User: The target is a hemerythrin-like domain-containing protein from Planctomycetota.

Target sequence: MNDVPPLFTRVDISAGSAGPPARSSPAGDLSETNRLLQEMVAQQRRSCDLLTELLAQVSLQQRQRAAELKTWKEANPELATSCRRAAESLSKVHTEFLASIAQEAAENADDFTDSEYALGEFIDRYGPRLAHFNGVLQLFAQLGAPLPPSEASAEG

Starting minibinder: DEEEILKELRDFFSEMLEELSKNPNSKFGVEELKAFMKEFDELEKQGKLREFVKAFIKFSTSPSQ

Predicted complex (target, then binder):
Amino acid sequence: MNDVPPLFTRVDISAGSAGPPARSSPAGDLSETNRLLQEMVAQQRRSCDLLTELLAQVSLQQRQRAAELKTWKEANPELATSCRRAAESLSKVHTEFLASIAQEAAENADDFTDSEYALGEFIDRYGPRLAHFNGVLQLFAQLGAPLPPSEASAEG
Amino acid sequence: DEEEILKELRDFFSEMLEELSKNPNSKFGVEELKAFMKEFDELEKQGKLREFVKAFIKFSTSPSQ
């Protein structure tokens, strides 16, 4: 697509006998476009390099966290087991709490359509508790999760 | 710091227990939460709760900021 004949057709505008470049040769007209495209490619390459560095930092942090967690579980196997049981218990509690909230929402559905404030009050009552519960449950689950299979199978 | 996190966890579970106890449809969850809280107290008696709280702080992926 780039007509890249060199710059010589731009230089030669003498008396038509120099050969008949178009008013400005296709190479001349396209040289600024080609330079801008090269700049765009350079900027895009720079952006990809930065993204690659970010991914490498994120991956390193994730691997360091996983290694620290593995070390902790190996040092504290009884605590890790207790956290697993806690996560299982809290998961059951979480399910029952959600079911209770869903039942209340169903019983009060007419209020939500009749009052613009009723739904907002309902969400304000339960939303923060659910979010906090979920955060606590996730942490217990992480502390109690079994070691990754590839490493656990290596222990044999 | 560790004592504050322990207090917040105990307050949270007590608050959840009180809320579940008000709903007669949640009696399985009440018993399950009571069993969990009893196990949490056993960890305290064994002196293991401090080690748990240290891990809780260290591995918290995202306290809301």
């Amino acid at each position: 697509m780039n007509d890249v004949p060199p710059l010589f057709t731009r230089v030669d505008i003498s008396a038509g006998s120099a050969g008949p470049p178009a008013r400005s040769s296709p190479a001349g007209d396209l040289s600024e476009t080609n330079r801008l495209l090269q700049e765009m490619v350079a900027q895009q390459r720079r952006s990809c390099d930065l993204l690659t560095e970010l991914l490498a930092q994120v991956s390193l942090q994730q691997r360091q966290r996983a290694a620290e967690l593995k070390t902790w579980k190996e040092a504290n196997p009884e605590l890790a087991t207790s956290c697993r049981r806690a996560a299982e218990s809290l998961s059951k509690v979480h399910t029952e709490f959600l079911a209770s909230i869903a039942q209340e929402a169903a019983e009060n559905a007419d209020d939500f359509t009749d009052s613009e404030y009723a739904l907002g009050e309902f969400i304000d009552r339960y939303g923060p508790r659910l979010a906090h519960f979920n955060g606590v449950l996730q942490l217990f689950a992480q502390l109690g999760a079994p070691l990754p299979p590839s490493e656990a199978s290596a222990e044999g | 710091d560790e004592e504050e996190i322990l207090k917040e966890l105990r307050d949270f579970f007590s608050e959840m227990l009180e809320e579940l106890s008000k709903n007669p449809n949640s009696k399985f969850g009440v018993e399950e939460l009571k069993a969990f809280m009893k196990e949490f107290d056993e960890l305290e008696k064994q002196g293991k709760l401090r080690e748990f709280v240290k891990a809780f702080i260290k591995f918290s992926t995202s306290p809301s900021q």

All structures and binding outcomes here are predicted from models, not measured.

How would binding shift with the binder replacements M16→Q + L43→F + E51→R? M16 rests on target F97 and F133, L43 grazes target L79 and S82, and E51 meets L79.

Reply: It would likely weaken, so the starting design stays. F43 settles against L79 and S82, but R51 leaves L79 and Q16 loses F97. A polar amide probably suits that aromatic patch poorly, though the replacements cannot be judged separately.

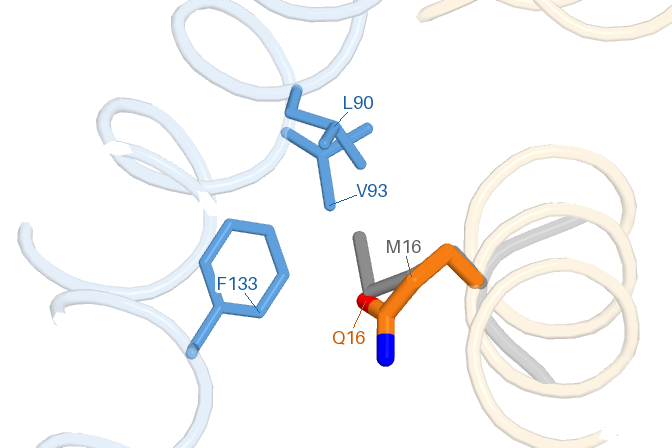
M16→Q near target L90, V93 and F133, with the old binder overlaid on the new pose (old side chain gray, new orange, target blue). Only one of the repeated predictions is pictured each time, with dashes for its possible hydrogen bonds; only those that persist from model to model count as bonds in the text.

User: Is binding enhanced by A55→V + F56→Y + K58→R? These touch target W72 and L143, L139, and E68, respectively.

Reply: No, it is predicted to diminish. Y56 keeps L139 and R58 forms a salt bridge with E68, while V55 retains only W72. Binder F13 and M16 also lose some hydrophobic packing, but no single cause stands out.

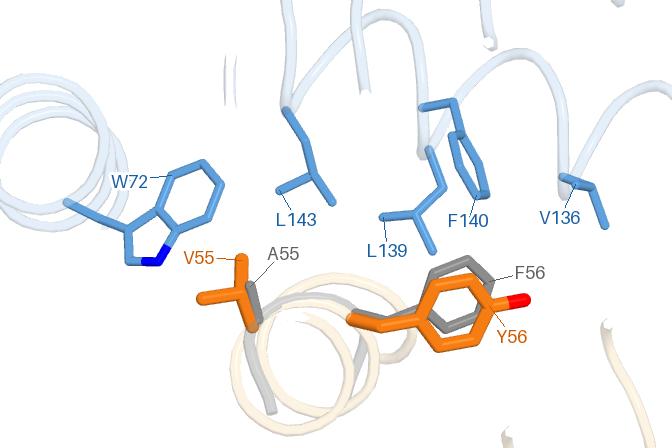
A55→V and F56→Y with target W72, V136, L139, F140 and L143.

User: If the working design acquires N25→K + G29→A + V53→A + T61→P, which way would binding move? N25 hydrogen-bonds to target Q103, and G29's backbone to target E96. The others make no steady contact.

Reply: Upward, most likely, and this becomes the working design. K25 gives up the Q103 bond, while A53 and P61 remain uninvolved. A29 keeps its backbone bond and now also leans on E96. Alanine may help by adding contact and steadying the second helix, but it is not tested alone.

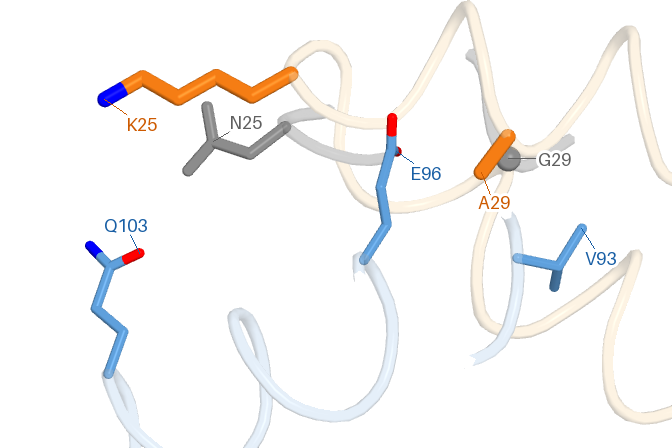
G29→A and N25→K with target V93, E96 and Q103.

User: What shift would M16→F + F28→G bring? M16 lies against target F97 and F133, and F28 against target K92.

Reply: Binding would probably not shift, so the working design stays. F16 extends to target V93 and R129, while G28 merely brushes target E96. Either both are tolerated or a gain offsets a loss.

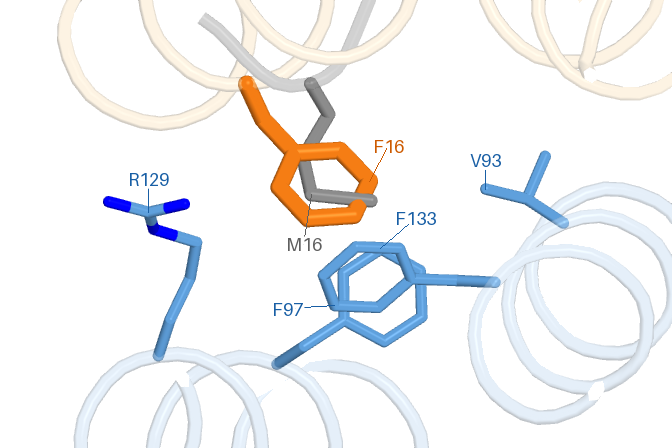
M16→F with target V93, F97, R129 and F133.

User: Does F12→Y + E19→N + E39→L + F59→M enhance binding? F12 contacts target H132 and F133. E19 and E39 form salt bridges with target R129 and R85. F59 nestles among target R65, E68, L69, W72 and L143.

Reply: No, predicted binding falls sharply. No reliable complex emerges, so new contacts cannot be read. Removing the salt bridges along with a well-surrounded ring plausibly costs too much anchoring.

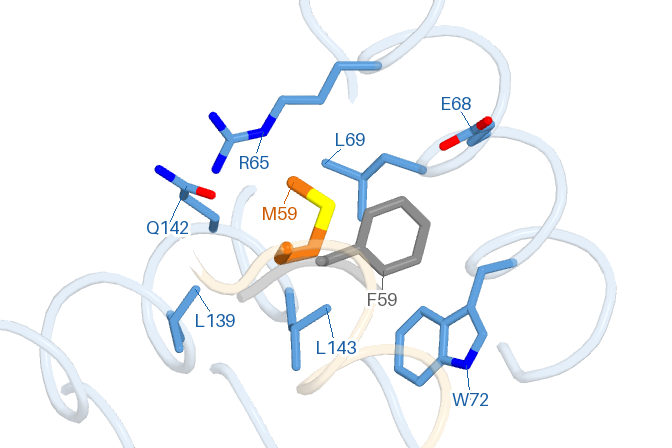
F59→M with target R65, E68, L69, W72, L139, Q142 and L143.

User: Where would binding go with F36→W + L43→W + F59→E? F36 covers target A86, L90 and F140, L43 meets target L79 and S82, and F59 occupies its site by target W72.

Reply: Downward, most likely. W36 keeps the same partners and W43 adds target C83 and F140, but E59 holds only target L69. A carboxylate is probably a poor substitute for a ring on this largely hydrophobic surface, especially near target E68.

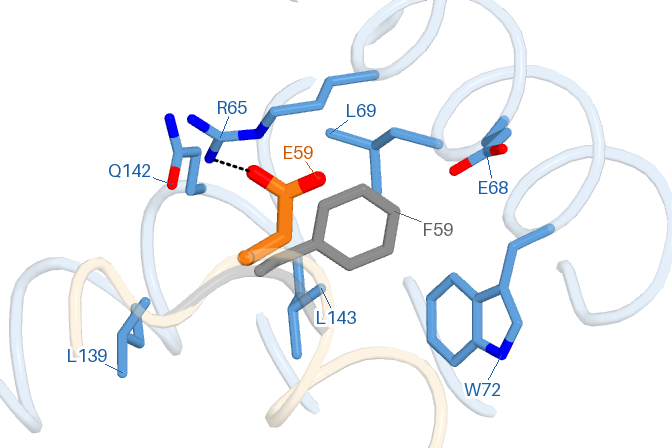
F59→E with target R65, E68, L69, W72, L139, Q142 and L143.

User: How would binding respond to S26→L + F56→Y? S26, in a loop, hardly reaches target E96, and F56 sits on target L139.

Reply: It would probably strengthen, and both replacements carry forward. L26 lies across target E96 and S100, while Y56 keeps L139. Leucine's longer reach is the likelier explanation, since tyrosine adds no partner and also appeared in the weaker second step.

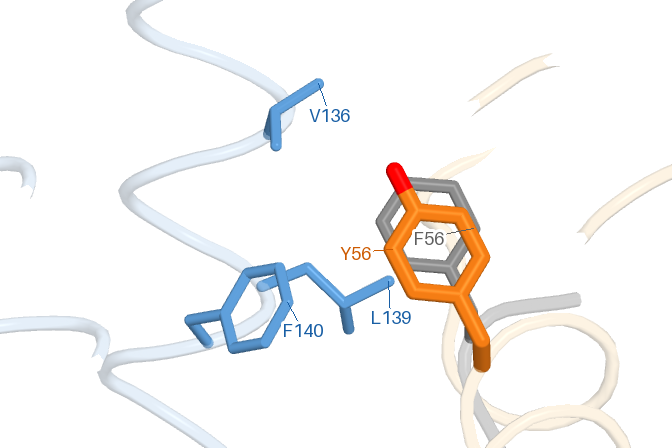
F56→Y with target V136, L139 and F140.

User: Is binding enhanced by L26→V + E39→R + L43→M + K48→A? L26 contacts target E96 and S100, and E39 pairs with target R85. L43 and K48 both touch target L79, with L43 also meeting target S82 and K48 bridging to target E78.

Reply: No, it is expected to diminish. V26 scarcely reaches its partners, M43 keeps only S82, and A48 loses the bridge and most contact with L79. R39 hydrogen-bonds to target S89 instead of pairing with R85. Shorter side chains and a positive charge near R85 may both hurt.

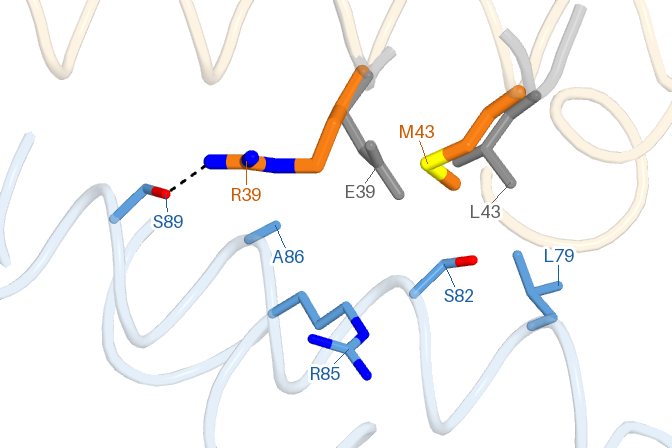
E39→R and L43→M with target L79, S82, R85, A86 and S89.

User: Suppose the working design takes A35→G + S60→G + S62→D. Which way would binding move? S60 skims target L139, and the others have no lasting partner.

Reply: Probably nowhere, so nothing is kept. G60 still skims L139, and G35 and D62 stay clear of the target. These positions seem to contribute little directly.

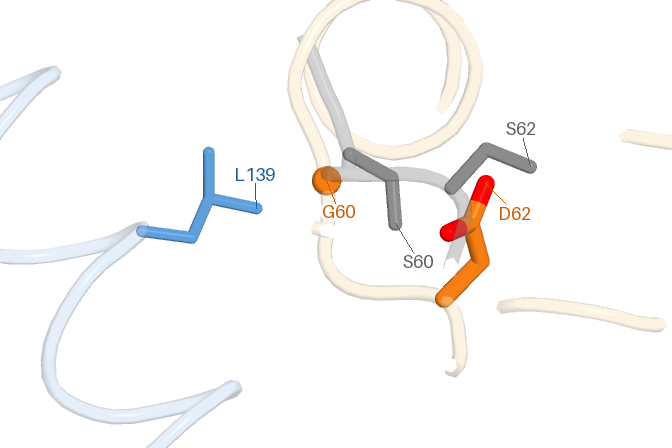
S60→G and S62→D with target L139.

User: How would binding shift with F28→G + K58→R + S62→D? F28 now rests on target E96, K58 touches target E68, and S62 has no steady contact.

Reply: It would probably not shift, leaving the working design unchanged. G28 and R58 only graze those partners, and D62 finds none. With the fourth step, this suggests the ring at binder position 28 is dispensable.

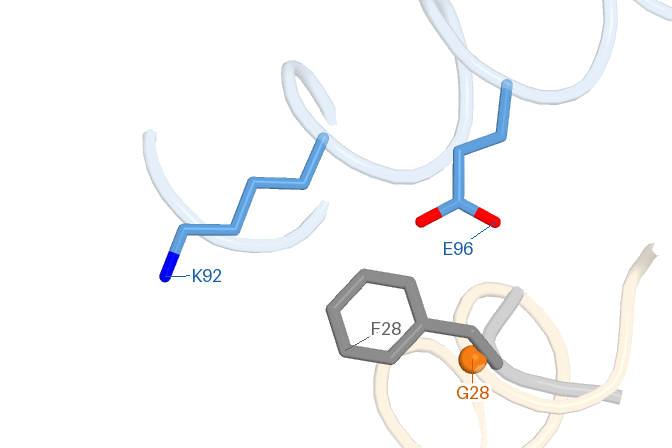
F28→G with target K92 and E96.

User: Would L9→F + F52→I enhance binding? L9 meets target V136, and F52 sits among target L79, C83, F140 and L143.

Reply: No, the prediction is weaker binding. F9 adds target L139, but I52 loses L143, and binder F13 leaves target L90. Isoleucine may underfill its site, or the new ring at 9 may disturb neighboring packing.

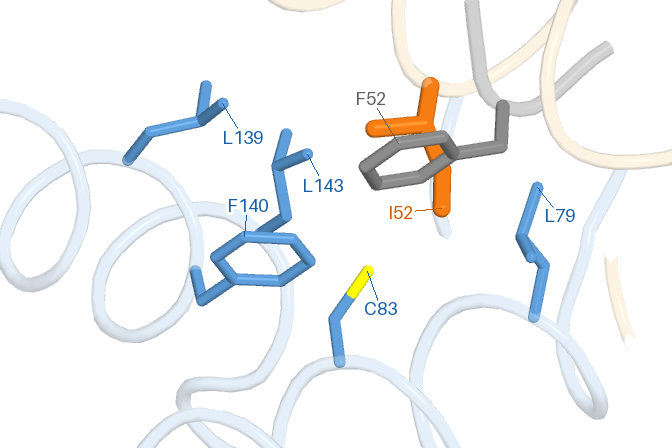
F52→I with target L79, C83, L139, F140 and L143.

User: Which direction would F36→G + E39→M + F52→E + F59→M take binding? F36 and F52 share target F140, F59 lies by target W72 and L143, and E39 pairs with target R85.

Reply: Steeply downward, most likely, and the binder adopts a different pose. E52 and M59 have no steady partners, G36 barely meets target H132 and V136, and M39 moves to target R129, H132 and F133. The lost rings probably helped hold the original orientation together.

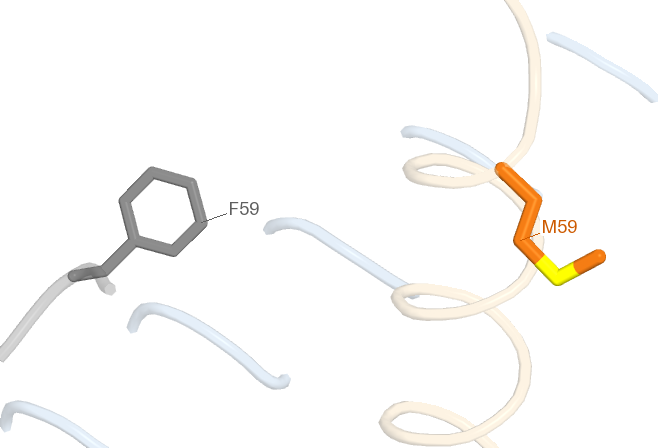
F59→M with the old binder overlaid on the new pose and no target residue near enough to draw.

User: What shift follows from reverting K25→N + L26→S + Y56→F + P61→T? K25 grazes target Q103, L26 covers target E96 and S100, Y56 rests on target L139, and P61 brushes it.

Reply: Binding would likely weaken. F56 keeps L139 and N25 skims E96, but S26 and T61 make no steady contact. Losing leucine's packing is the clearest change, again suggesting that binder position 26 matters.

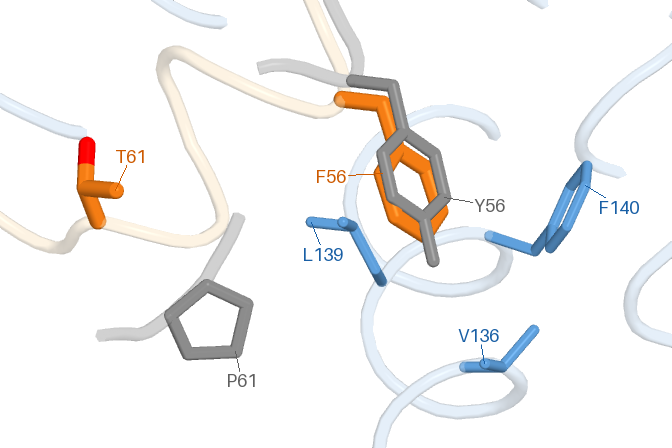
Y56→F and P61→T with target V136, L139 and F140.

User: Is binding enhanced by F12→D + L26→R + F28→R + E51→L? F12 touches target H132 and F133, and L26 and F28 share target E96. E51 hydrogen-bonds to target W72 and contacts target N76 and L79.

Reply: No, it is predicted to diminish. D12 hydrogen-bonds to H132 but loses F133. R26 bonds to E96's backbone and reaches target A99, R28 has no steady partner, and L51 keeps only L79. The new polar contacts apparently fail to repay what is lost.

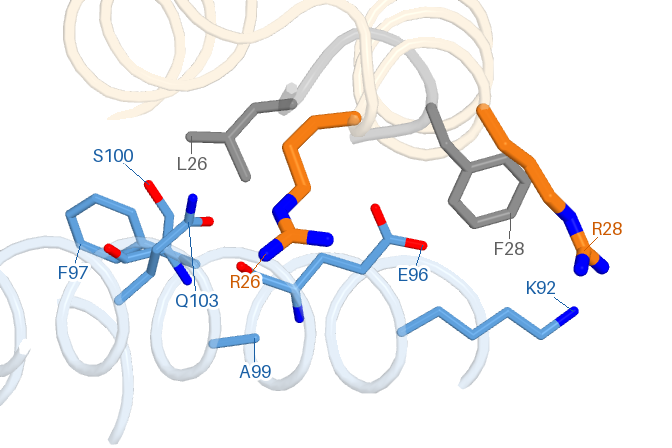
L26→R and F28→R with target K92, E96, F97, A99, S100 and Q103.

User: If the working design gains F12→Y + M16→F + L26→A + F28→G, where would binding go? F12 and M16 flank target F133, while L26 and F28 lie on target E96.

Reply: Downward, most likely. Y12 hydrogen-bonds to the backbone of target R129 and F133, F16 also meets R129, and binder E19 loses its bridge to that arginine. A26 and G28 hardly touch the target. Since M16→F + F28→G was neutral earlier, the hydroxyl at 12 and the shortened side chain at 26 are the likelier causes.

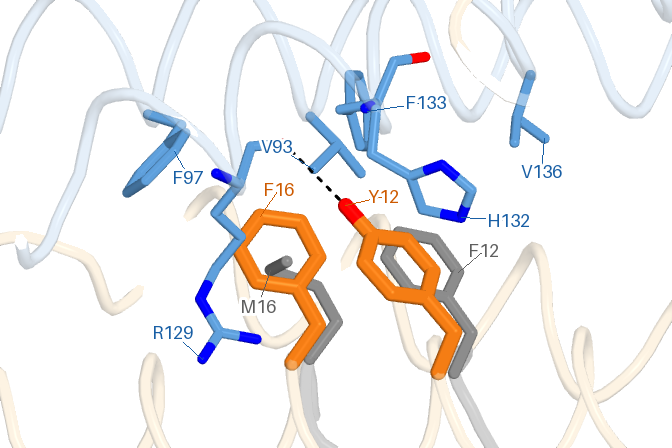
F12→Y and M16→F with target V93, F97, R129, H132, F133 and V136.

User: How would binding shift with A55→V + S60→G + S62→D? A55 contacts target W72 and L143, S60 skims target L139, and S62 has no steady partner.

Reply: It would probably strengthen, giving a new working design. V55 holds both W72 and L143, binder K58 gains a salt bridge to target E68, and G60 and D62 add no contacts. Those loop replacements were neutral alongside A35→G, so valine may fill its site better than alanine. However, it lost L143 in the weaker second step, so any benefit seems to depend on context.

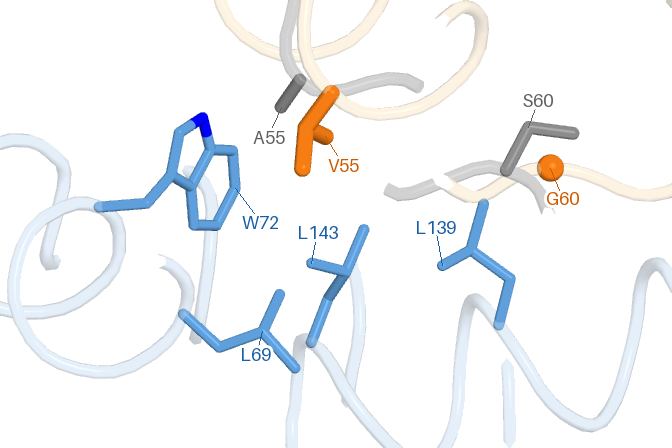
A55→V and S60→G with target L69, W72, L139 and L143.

User: Which design is best overall, and what does this target want?

Reply: This last one, with a confidently modeled interface and far stronger predicted binding than the start: DEEEILKELRDFFSEMLEELSKNPKLKFAVEELKAFMKEFDELEKQGKLREFAKVYIKFGPDPSQ

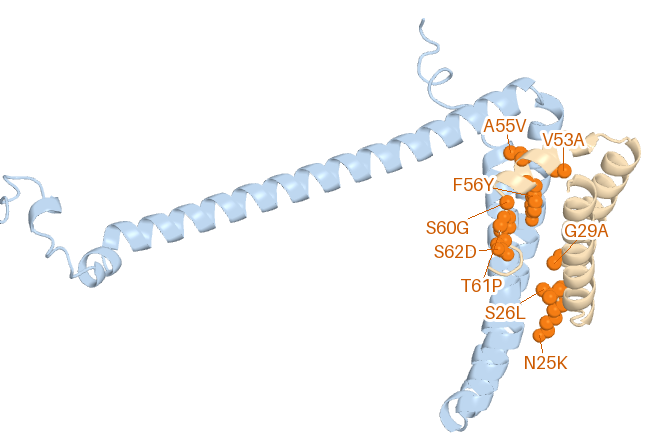
The final complex, with the target pale blue, the binder pale orange and changed side chains as orange spheres.

The predictions favor a broad hydrophobic face, though grouped replacements leave individual contributions uncertain. Phenylalanine suits binder position 12 against target H132 and F133, 36 against L90 and F140, 52 against C83, F140 and L143, and 59 by L69. Binder L9 and F13 cover target V136, and methionine or phenylalanine at 16 covers target F97 and F133.

Around that core, the favored designs place leucine at 26 and alanine at 29 against target E96, valine at 55 against target W72 and L143, and an aromatic ring at 56 against target L139. Binder E19, E39 and K58 complement target R129, R85 and E68, respectively, while binder positions 28, 35, 60 and 62 appear tolerant.

The predictions disfavor putting polar or charged side chains in the hydrophobic core, shortening L26, removing the glutamates that face target arginines and, above all, stripping several anchors at once.